Scientist: The target is a bacterial archemetzincin: MKAMRKVILPFEGTSPGDILHLLEDLAQLRLAFQAGGPVPVPPQAFDPLRRQYRAEVLLSRVRAVPGEKAIGIADVDLYAGGLNFVFGLAEMPGKAAVVSLYRLRFGADEGLFRERAVKETVHEFGHTLGLPHCPHPRCVMHFSNTLEEVDSKGKTFCLSCQQKLPPGVFG

The starting design is an 82-residue minibinder: MKIELTEEQKKIAREAMKKAREEAKKLGLSSLEFMLYKDEDGNVYLFQFSEDGVYAVDLDTGRKYALDANYNMNGNWSTDVV

Predicted starting complex, target first:
Amino acid sequence: MKAMRKVILPFEGTSPGDILHLLEDLAQLRLAFQAGGPVPVPPQAFDPLRRQYRAEVLLSRVRAVPGEKAIGIADVDLYAGGLNFVFGLAEMPGKAAVVSLYRLRFGADEGLFRERAVKETVHEFGHTLGLPHCPHPRCVMHFSNTLEEVDSKGKTFCLSCQQKLPPGVFG
Amino acid sequence: MKIELTEEQKKIAREAMKKAREEAKKLGLSSLEFMLYKDEDGNVYLFQFSEDGVYAVDLDTGRKYALDANYNMNGNWSTDVV
Repeated sequence: MKAMRKVILPFEGTSPGDILHLLEDLAQLRLAFQAGGPVPVPPQAFDPLRRQYRAEVLLSRVRAVPGEKAIGIADVDLYAGGLNFVFGLAEMPGKAAVVSLYRLRFGADEGLFRERAVKETVHEFGHTLGLPHCPHPRCVMHFSNTLEEVDSKGKTFCLSCQQKLPPGVFG
Repeated sequence: MKIELTEEQKKIAREAMKKAREEAKKLGLSSLEFMLYKDEDGNVYLFQFSEDGVYAVDLDTGRKYALDANYNMNGNWSTDVV
């Protein structure tokens, strides 16, 4: 079975070093992503009253890239719908998701930041595959509302979620 | 505020709520709330909130999204989904 084409799409302003670390950390989990971009953060996404960017607009840009799955990585603060902020937004199922690194670095050394980034990327990738949130507290698909909750879970799919995966996910 | 839905939007919303209630039952969730949201471009979404997190369905396309979010809410929300 051929591995699906998976793309990491950095938005401008995201450190190239952070993207390289993310790709390395994903590869350790047997998730081989190709790097696309970088692409500009759409200026129409910016809400000056919130001082945040609308995640739906970034998601539309991510959806437009070639590949079977695409995860946008941005280093700006995001909101979606009428919510205060989001760590990420994903089609479920679908092609595209977006992850914001902006809040993931808060209070973190490099190691913790890298762990958070890979966890959120795998989480959103799981949503694109059709996986909902998982009740198992150590599963990467477990719902996280705070950074403490992100730090408490693992970075891999639990056995139950693995059984739901389509072919071609790993590699 | 009251958000008026077309008949096609109502059909999508009813299907989405049915699926969400079935899933909540399987997971044993004690809370499941639905709200309508209209964004700045006029797109209308059915949001669902539970212990299992936040999801939204675009009521024109049927496309579903997962949001990994803080729950504090702003903007054009309505609890009247019908």

Where does it sit?

Colleague: Its fourth strand pairs with the target's strand running from N84 to E91, near target H123, H127 and H133. Every structure here, and every gain, loss or draw, is a computed estimate rather than a measurement. Each mutant is built on and compared with the incumbent, the best design so far. Swapped residues are the binder's, and their partners are the target's.

Scientist: A66, in that strand, bonds to the A90 backbone and rests against H127. A to T at position 66: good idea or bad idea for binding?

Colleague: Bad idea; predicted binding drops. Threonine keeps the backbone bond, touches M92 and hydrogen-bonds to H127, but binder L27 and F49 lose their contacts. A branched side chain may be too bulky here.

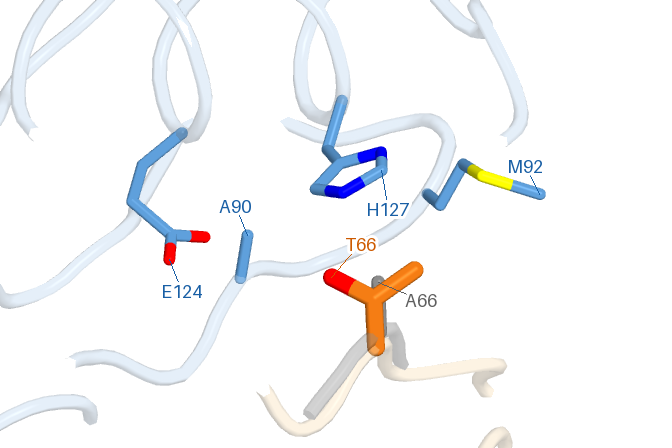
A to T at position 66 beside target A90, M92, E124 and H127, with the old side chain gray, the new one orange and the target's residues blue. Here and below, any dashes link polar atoms that lie close in one sampled model; some don't hold up in repeat predictions, and the text doesn't count them.

Scientist: Y55 lies against M92 and hydrogen-bonds to H133, while W77 covers G82 and L83. How's binding affected by Y to L at position 55 with W to S at position 77?

Colleague: Negatively, in the prediction. Leucine keeps only M92, and serine finds no lasting partner. Losing either aromatic side chain could explain it.

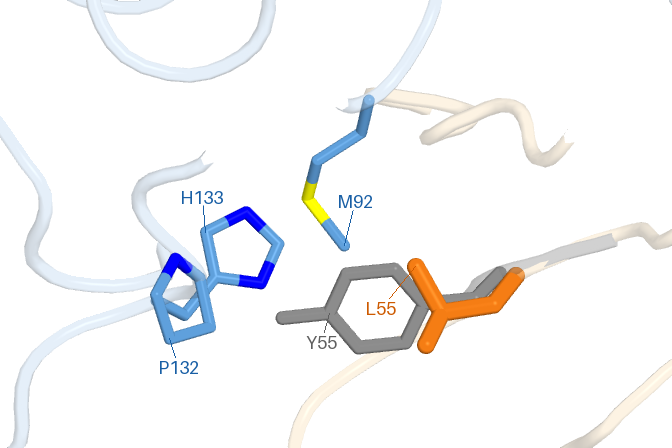
Y to L at position 55, with target M92, P132 and H133.

Scientist: N72, in a loop, touches N84 and bonds to its backbone. Is N to Q at position 72 something I'd regret ordering?

Colleague: Not really; predicted binding is about unchanged. Glutamine makes the same contacts, and a backbone bond probably cares little about side-chain length. We keep the incumbent.

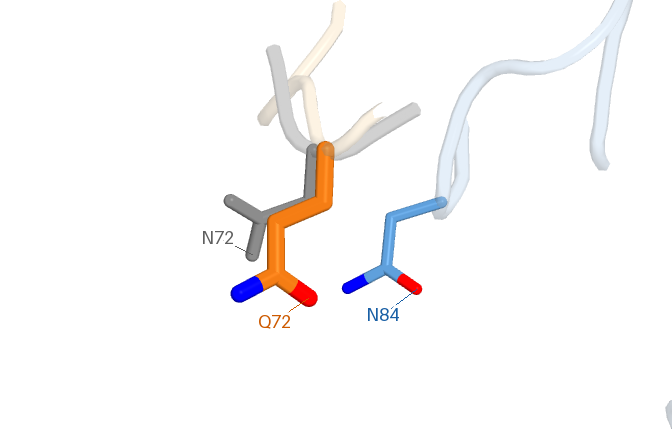
N to Q at position 72, with target N84.

Scientist: D68 pairs with the F87 and G88 backbone and hydrogen-bonds to H123 and H133, near the like-charged E124. D to E at position 68: good or bad?

Colleague: Good; predicted affinity rises, and this becomes the incumbent. Glutamate keeps those bonds, touches F143, hydrogen-bonds to S144 and forms a salt bridge with K153. The extra carbon seems to bring more of the pocket within reach, although acidic E120 is now close.

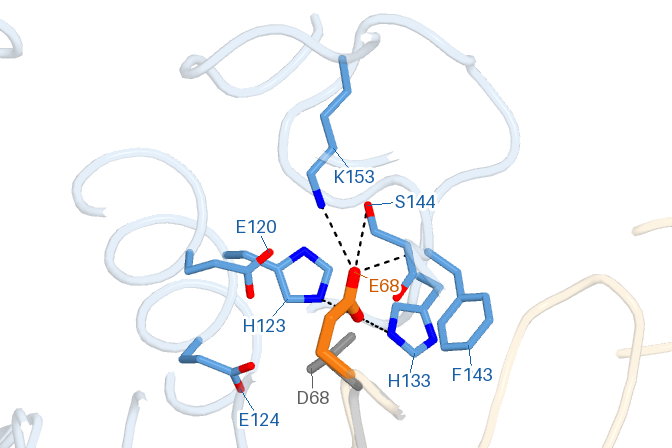
D to E at position 68, with target E120, H123, F143, S144 and K153.

Scientist: G53 only grazes H133 and F143, and L67 leans on L89. What do G to V at position 53 and L to Q at position 67 do to binding?

Colleague: They're predicted to weaken it sharply. Valine meets H133 and glutamine touches L83 and L89, but binder D52 loses its bond to H133. Valine may distort the loop, or glutamine may sit poorly between leucines; this mutant can't separate them.

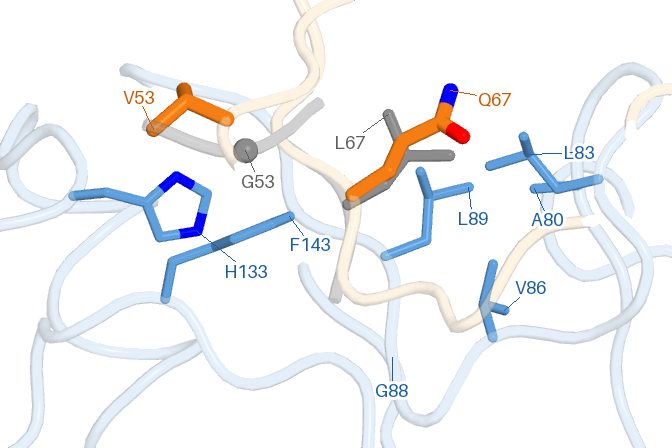
L to Q at position 67 and G to V at position 53, with target L83, L89, H133 and F143.

Scientist: K64 touches M92 and bonds to its backbone, and E68 reaches S144 and K153. Would I regret K to Q at position 64 with E to R at position 68?

Colleague: Probably; modelled binding gets worse. Glutamine keeps just the backbone bond. Arginine forms a salt bridge with E120, but gives up S144 and F143 and puts positive charge near K153. Binder N70 also loses its backbone pairing. Arginine may fit poorly, though both swaps could contribute.

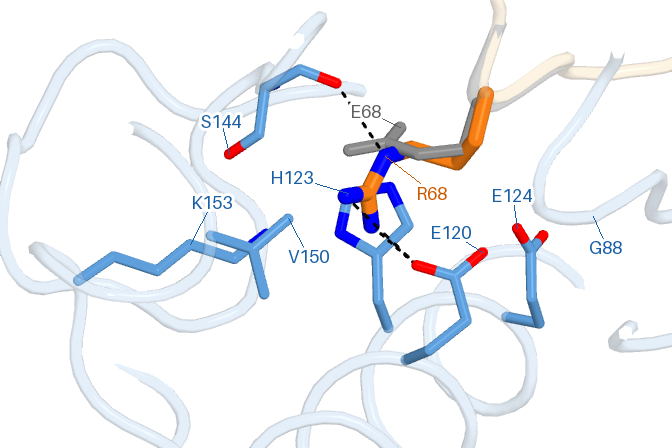
E to R at position 68, with target E120, H123, S144 and K153.

Scientist: Again, K64 meets only M92. K to S at position 64: good idea or bad?

Colleague: Neither, really. Predicted binding holds steady, and the incumbent stays. Serine keeps the backbone bond and sheds the side-chain contact, which suggests the backbone does the work here.

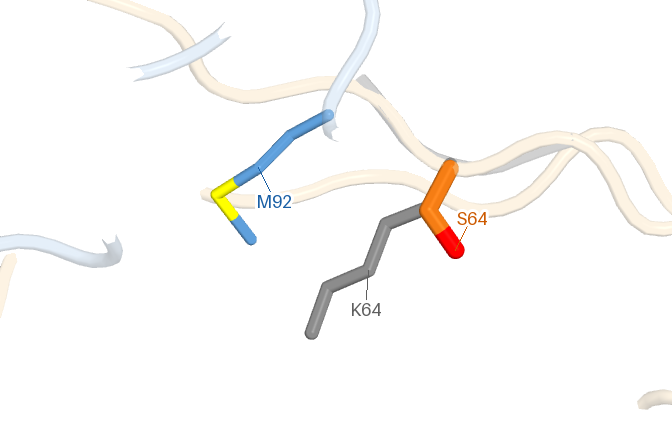
K to S at position 64, with target M92.

Scientist: D39 forms a salt bridge with R54. How's binding affected by D to E at position 39, plus K to W at position 64, beside M92?

Colleague: It isn't, really, according to the prediction, so neither swap is kept. Glutamate preserves the bridge while approaching acidic E56. Tryptophan contacts M92 much as lysine does, and its bulk brings no evident benefit.

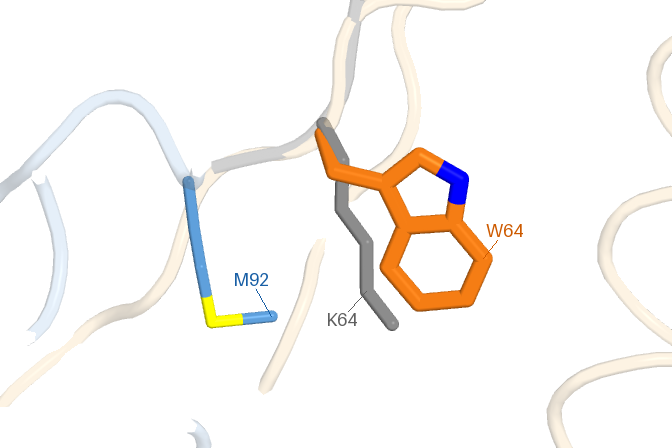
K to W at position 64, with target M92.

Scientist: Y65 rests against L59, L89, A90 and E91. Is Y to E at position 65 an order I'd regret?

Colleague: Very likely; predicted binding is far worse. The mutant can't be placed reliably on the target, so there are no new contacts to trust. A negative charge among leucines and beside E91 is a plausible cause.

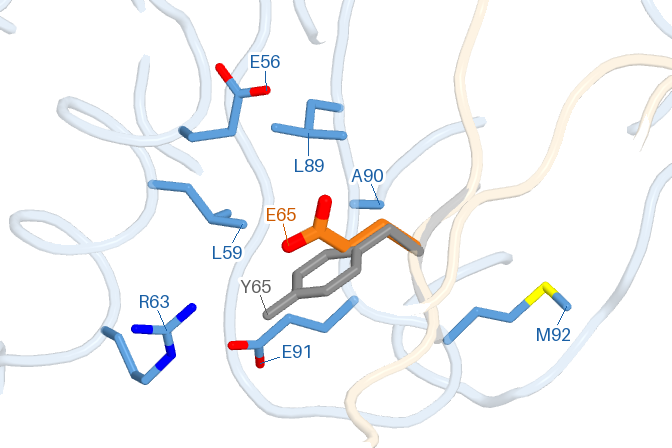
Y to E at position 65, with target L59, L89, A90 and E91.

Scientist: Y55 touches M92 and hydrogen-bonds to both the side chain and backbone of H133. Y to M at position 55: good idea or bad?

Colleague: Very bad; predicted binding plunges. Methionine, like leucine, keeps M92 and loses H133, and binder V54 and E68 come away from F143. With this swap isolated, tyrosine's ring and hydroxyl look like an anchor that hydrophobic bulk can't replace.

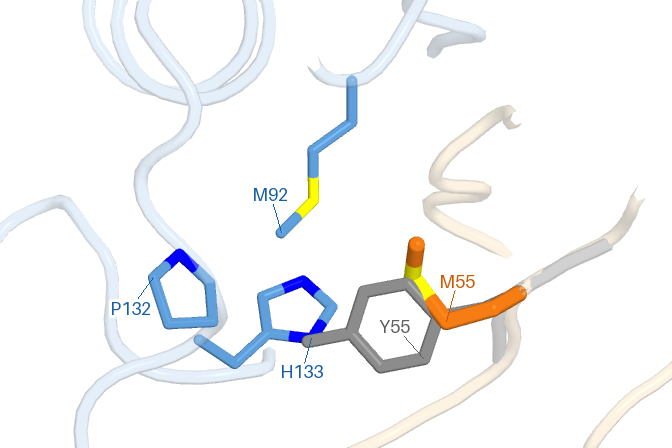
Y to M at position 55, with target M92, P132 and H133.

Scientist: A69 touches V86 in the incumbent. How does binding respond to A to V at position 69?

Colleague: It's predicted to fall. Valine meets L83 instead, while binder E68 leaves F143 and nears acidic E124. As at position 66, a branched replacement for alanine may nudge the strand out of place.

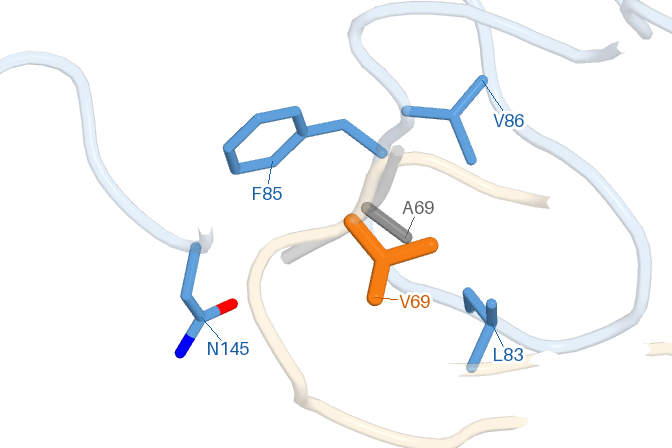
A to V at position 69, with target L83, F85 and V86.

Scientist: F47 lies against G81 and L83, and Y65 against the L59 and L89 patch. Would I regret F to Y at position 47 with Y to L at position 65?

Colleague: No, the pair improves predicted binding and becomes the incumbent. Tyrosine's hydroxyl bonds to the G81 backbone. Leucine keeps L89 and E91, and the binder's R63 gains a salt bridge with target E91. The added bond and a compact hydrophobic fit could both help, so neither swap gets sole credit.

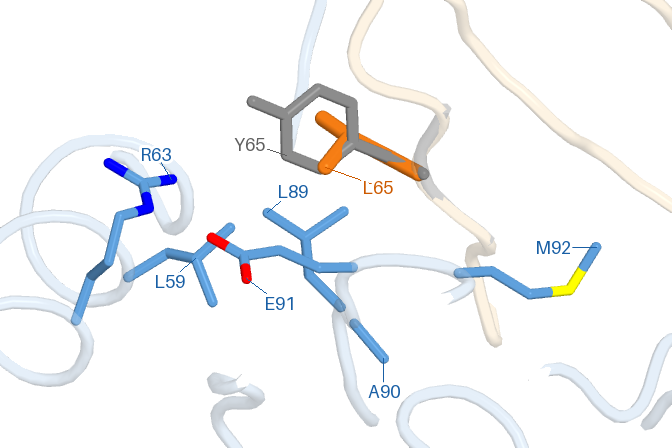
Y to L at position 65, with target L59, L89 and E91.

Scientist: E68 sits between K153 and E120, and N74 bonds to the G82 backbone. E to Q at position 68 with N to D at position 74: good or bad?

Colleague: Good; predicted affinity rises, and both swaps carry forward. Glutamine loses the K153 bridge but keeps H123 and S144, and replaces the repulsion from E120 with a hydrogen bond. Aspartate keeps the G82 bond and adds a salt bridge with R50. Either improved match of charges might be responsible.

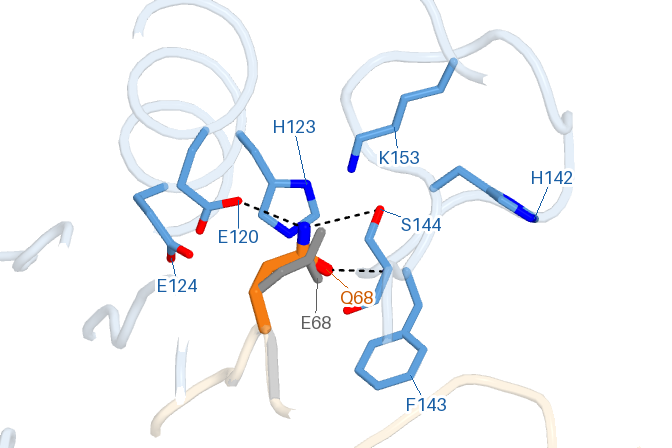
E to Q at position 68, with target E120, H123, S144 and K153.

Scientist: D39 still has its salt bridge with R54. How's binding affected by D to V at position 39?

Colleague: Negatively, the prediction says. Valine touches E56 instead, and binder D41 loses its R54 bridge too. Since glutamate is tolerated here, negative charge seems to be what counts.

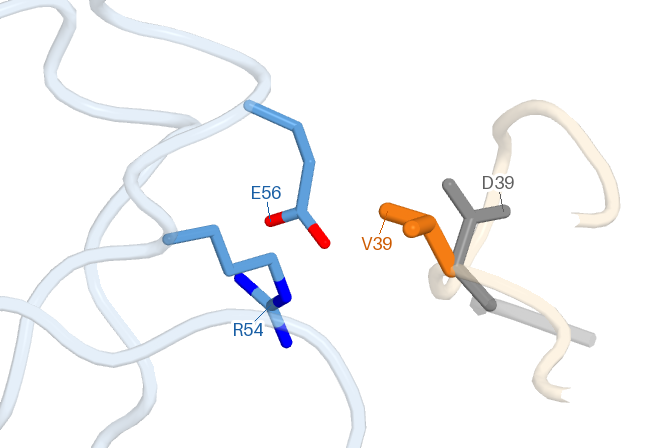
D to V at position 39, with target R54 and E56.

Scientist: L65 touches L89 and E91. N70 pairs with the N84 and F85 backbone and hydrogen-bonds to N84 and N145. Would I regret L to I at position 65 with N to H at position 70?

Colleague: Probably; computed binding declines. Isoleucine touches only A90, and histidine holds F85 but loses N84 and N145. Either the changed branching or the loss of asparagine's amide could be the cost.

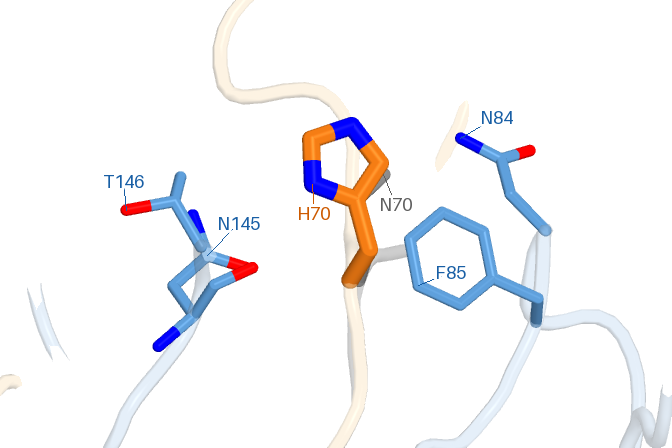
N to H at position 70, with target N84, F85 and N145.

Scientist: Take the same residues beside M92 and N145, K64 and N70. K to Y at position 64 with N to L at position 70: good idea or bad?

Colleague: Bad; predicted binding falls steeply. Tyrosine keeps the M92 backbone bond. Leucine touches F85 but makes none of asparagine's hydrogen bonds, and binder Q68 loses a bond to S144. Given the tolerance seen at position 64, leucine is the likelier cause.

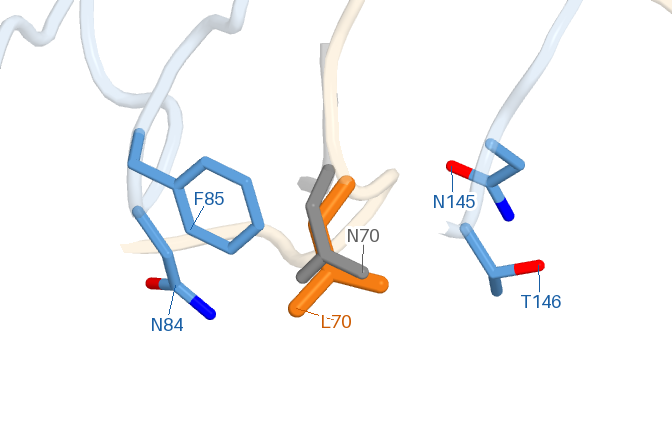
N to L at position 70, with target N84, F85 and N145.

Scientist: With D39 bridging to R54 and N70 bonded to N84, F85 and N145, what happens to binding with D to H at position 39 and N to I at position 70?

Colleague: A large drop is predicted. Histidine offers R54 a hydrogen bond in place of the salt bridge. Isoleucine touches F85, F87, N145 and T146 without hydrogen-bonding to any. Wider contact apparently doesn't repay the polar losses, though the blame can't be divided.

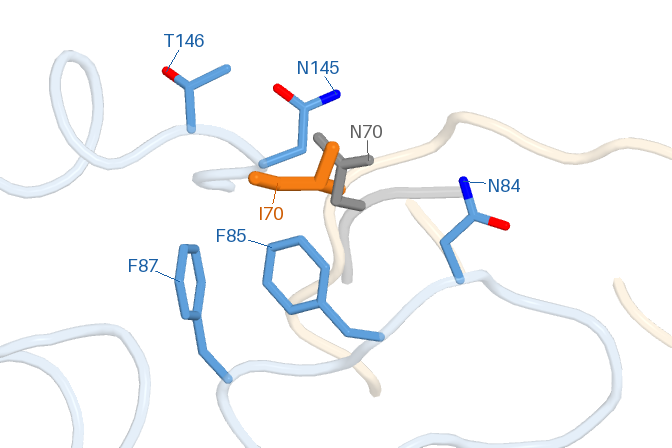
N to I at position 70, with target F85, F87, N145 and T146.

Scientist: D41 forms a salt bridge with R54, and Y47 bonds to the G81 backbone. Would I regret D to E at position 41 with Y to M at position 47?

Colleague: Very likely; expected binding is much worse. Glutamate keeps the bridge. Methionine touches G81 but can't make the hydroxyl's bond, and binder Y37 loses its G81 bond too. That points toward position 47 without isolating it.

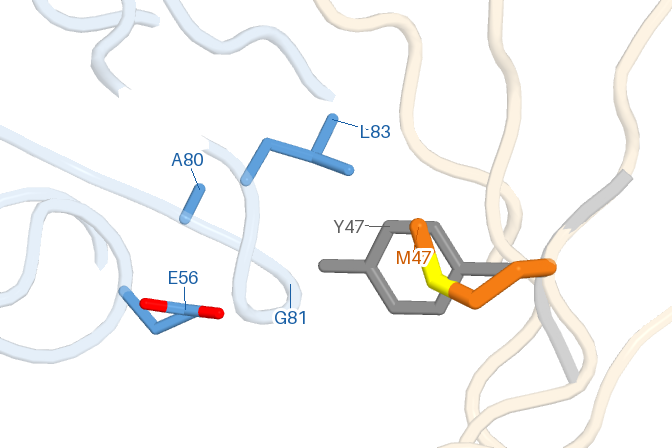
Y to M at position 47, with target A80, G81 and L83.

Scientist: Which design comes out best overall?

Colleague: The incumbent, with Y47, L65, Q68 and D74. It's predicted to bind far better than the start, with a confidently modelled interface. Its sequence is: MKIELTEEQKKIAREAMKKAREEAKKLGLSSLEFMLYKDEDGNVYLYQFSEDGVYAVDLDTGRKLALQANYNMDGNWSTDVV

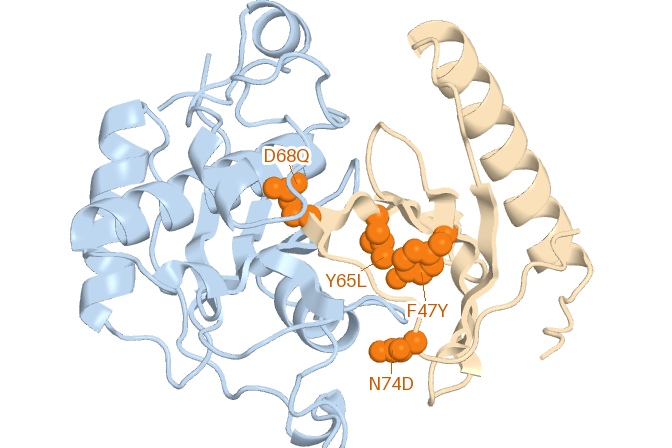
The final complex, with the target pale blue, the binder pale orange and side chains that differ from the start as orange spheres.

Scientist: So what does this target want from a binder?

Colleague: The predictions favor a strand that pairs backbone to backbone with the target, through binder positions 64, 66, 68 and 70. Position 68 suits glutamine or glutamate, long enough to reach target S144 while holding H123. Position 70 suits asparagine, bonding to target N84 and N145. Positions 66 and 69 do better with alanine, and 65 with leucine or tyrosine against target L89. Positions 64 and 72 tolerate the changes tried alone.

Around that strand, they favor tyrosine at 55 for target H133, tyrosine at 47 for the target's G81 backbone, and acids at 39, 41 and 74 facing target R54 and R50. They argue against an acid at 65, branched side chains at 66 and 69, and hydrophobic replacements at 39 and 55. Less certainly, because those swaps come in pairs, they discourage arginine at 68 and replacing G53, L67, Y47, N70 or W77.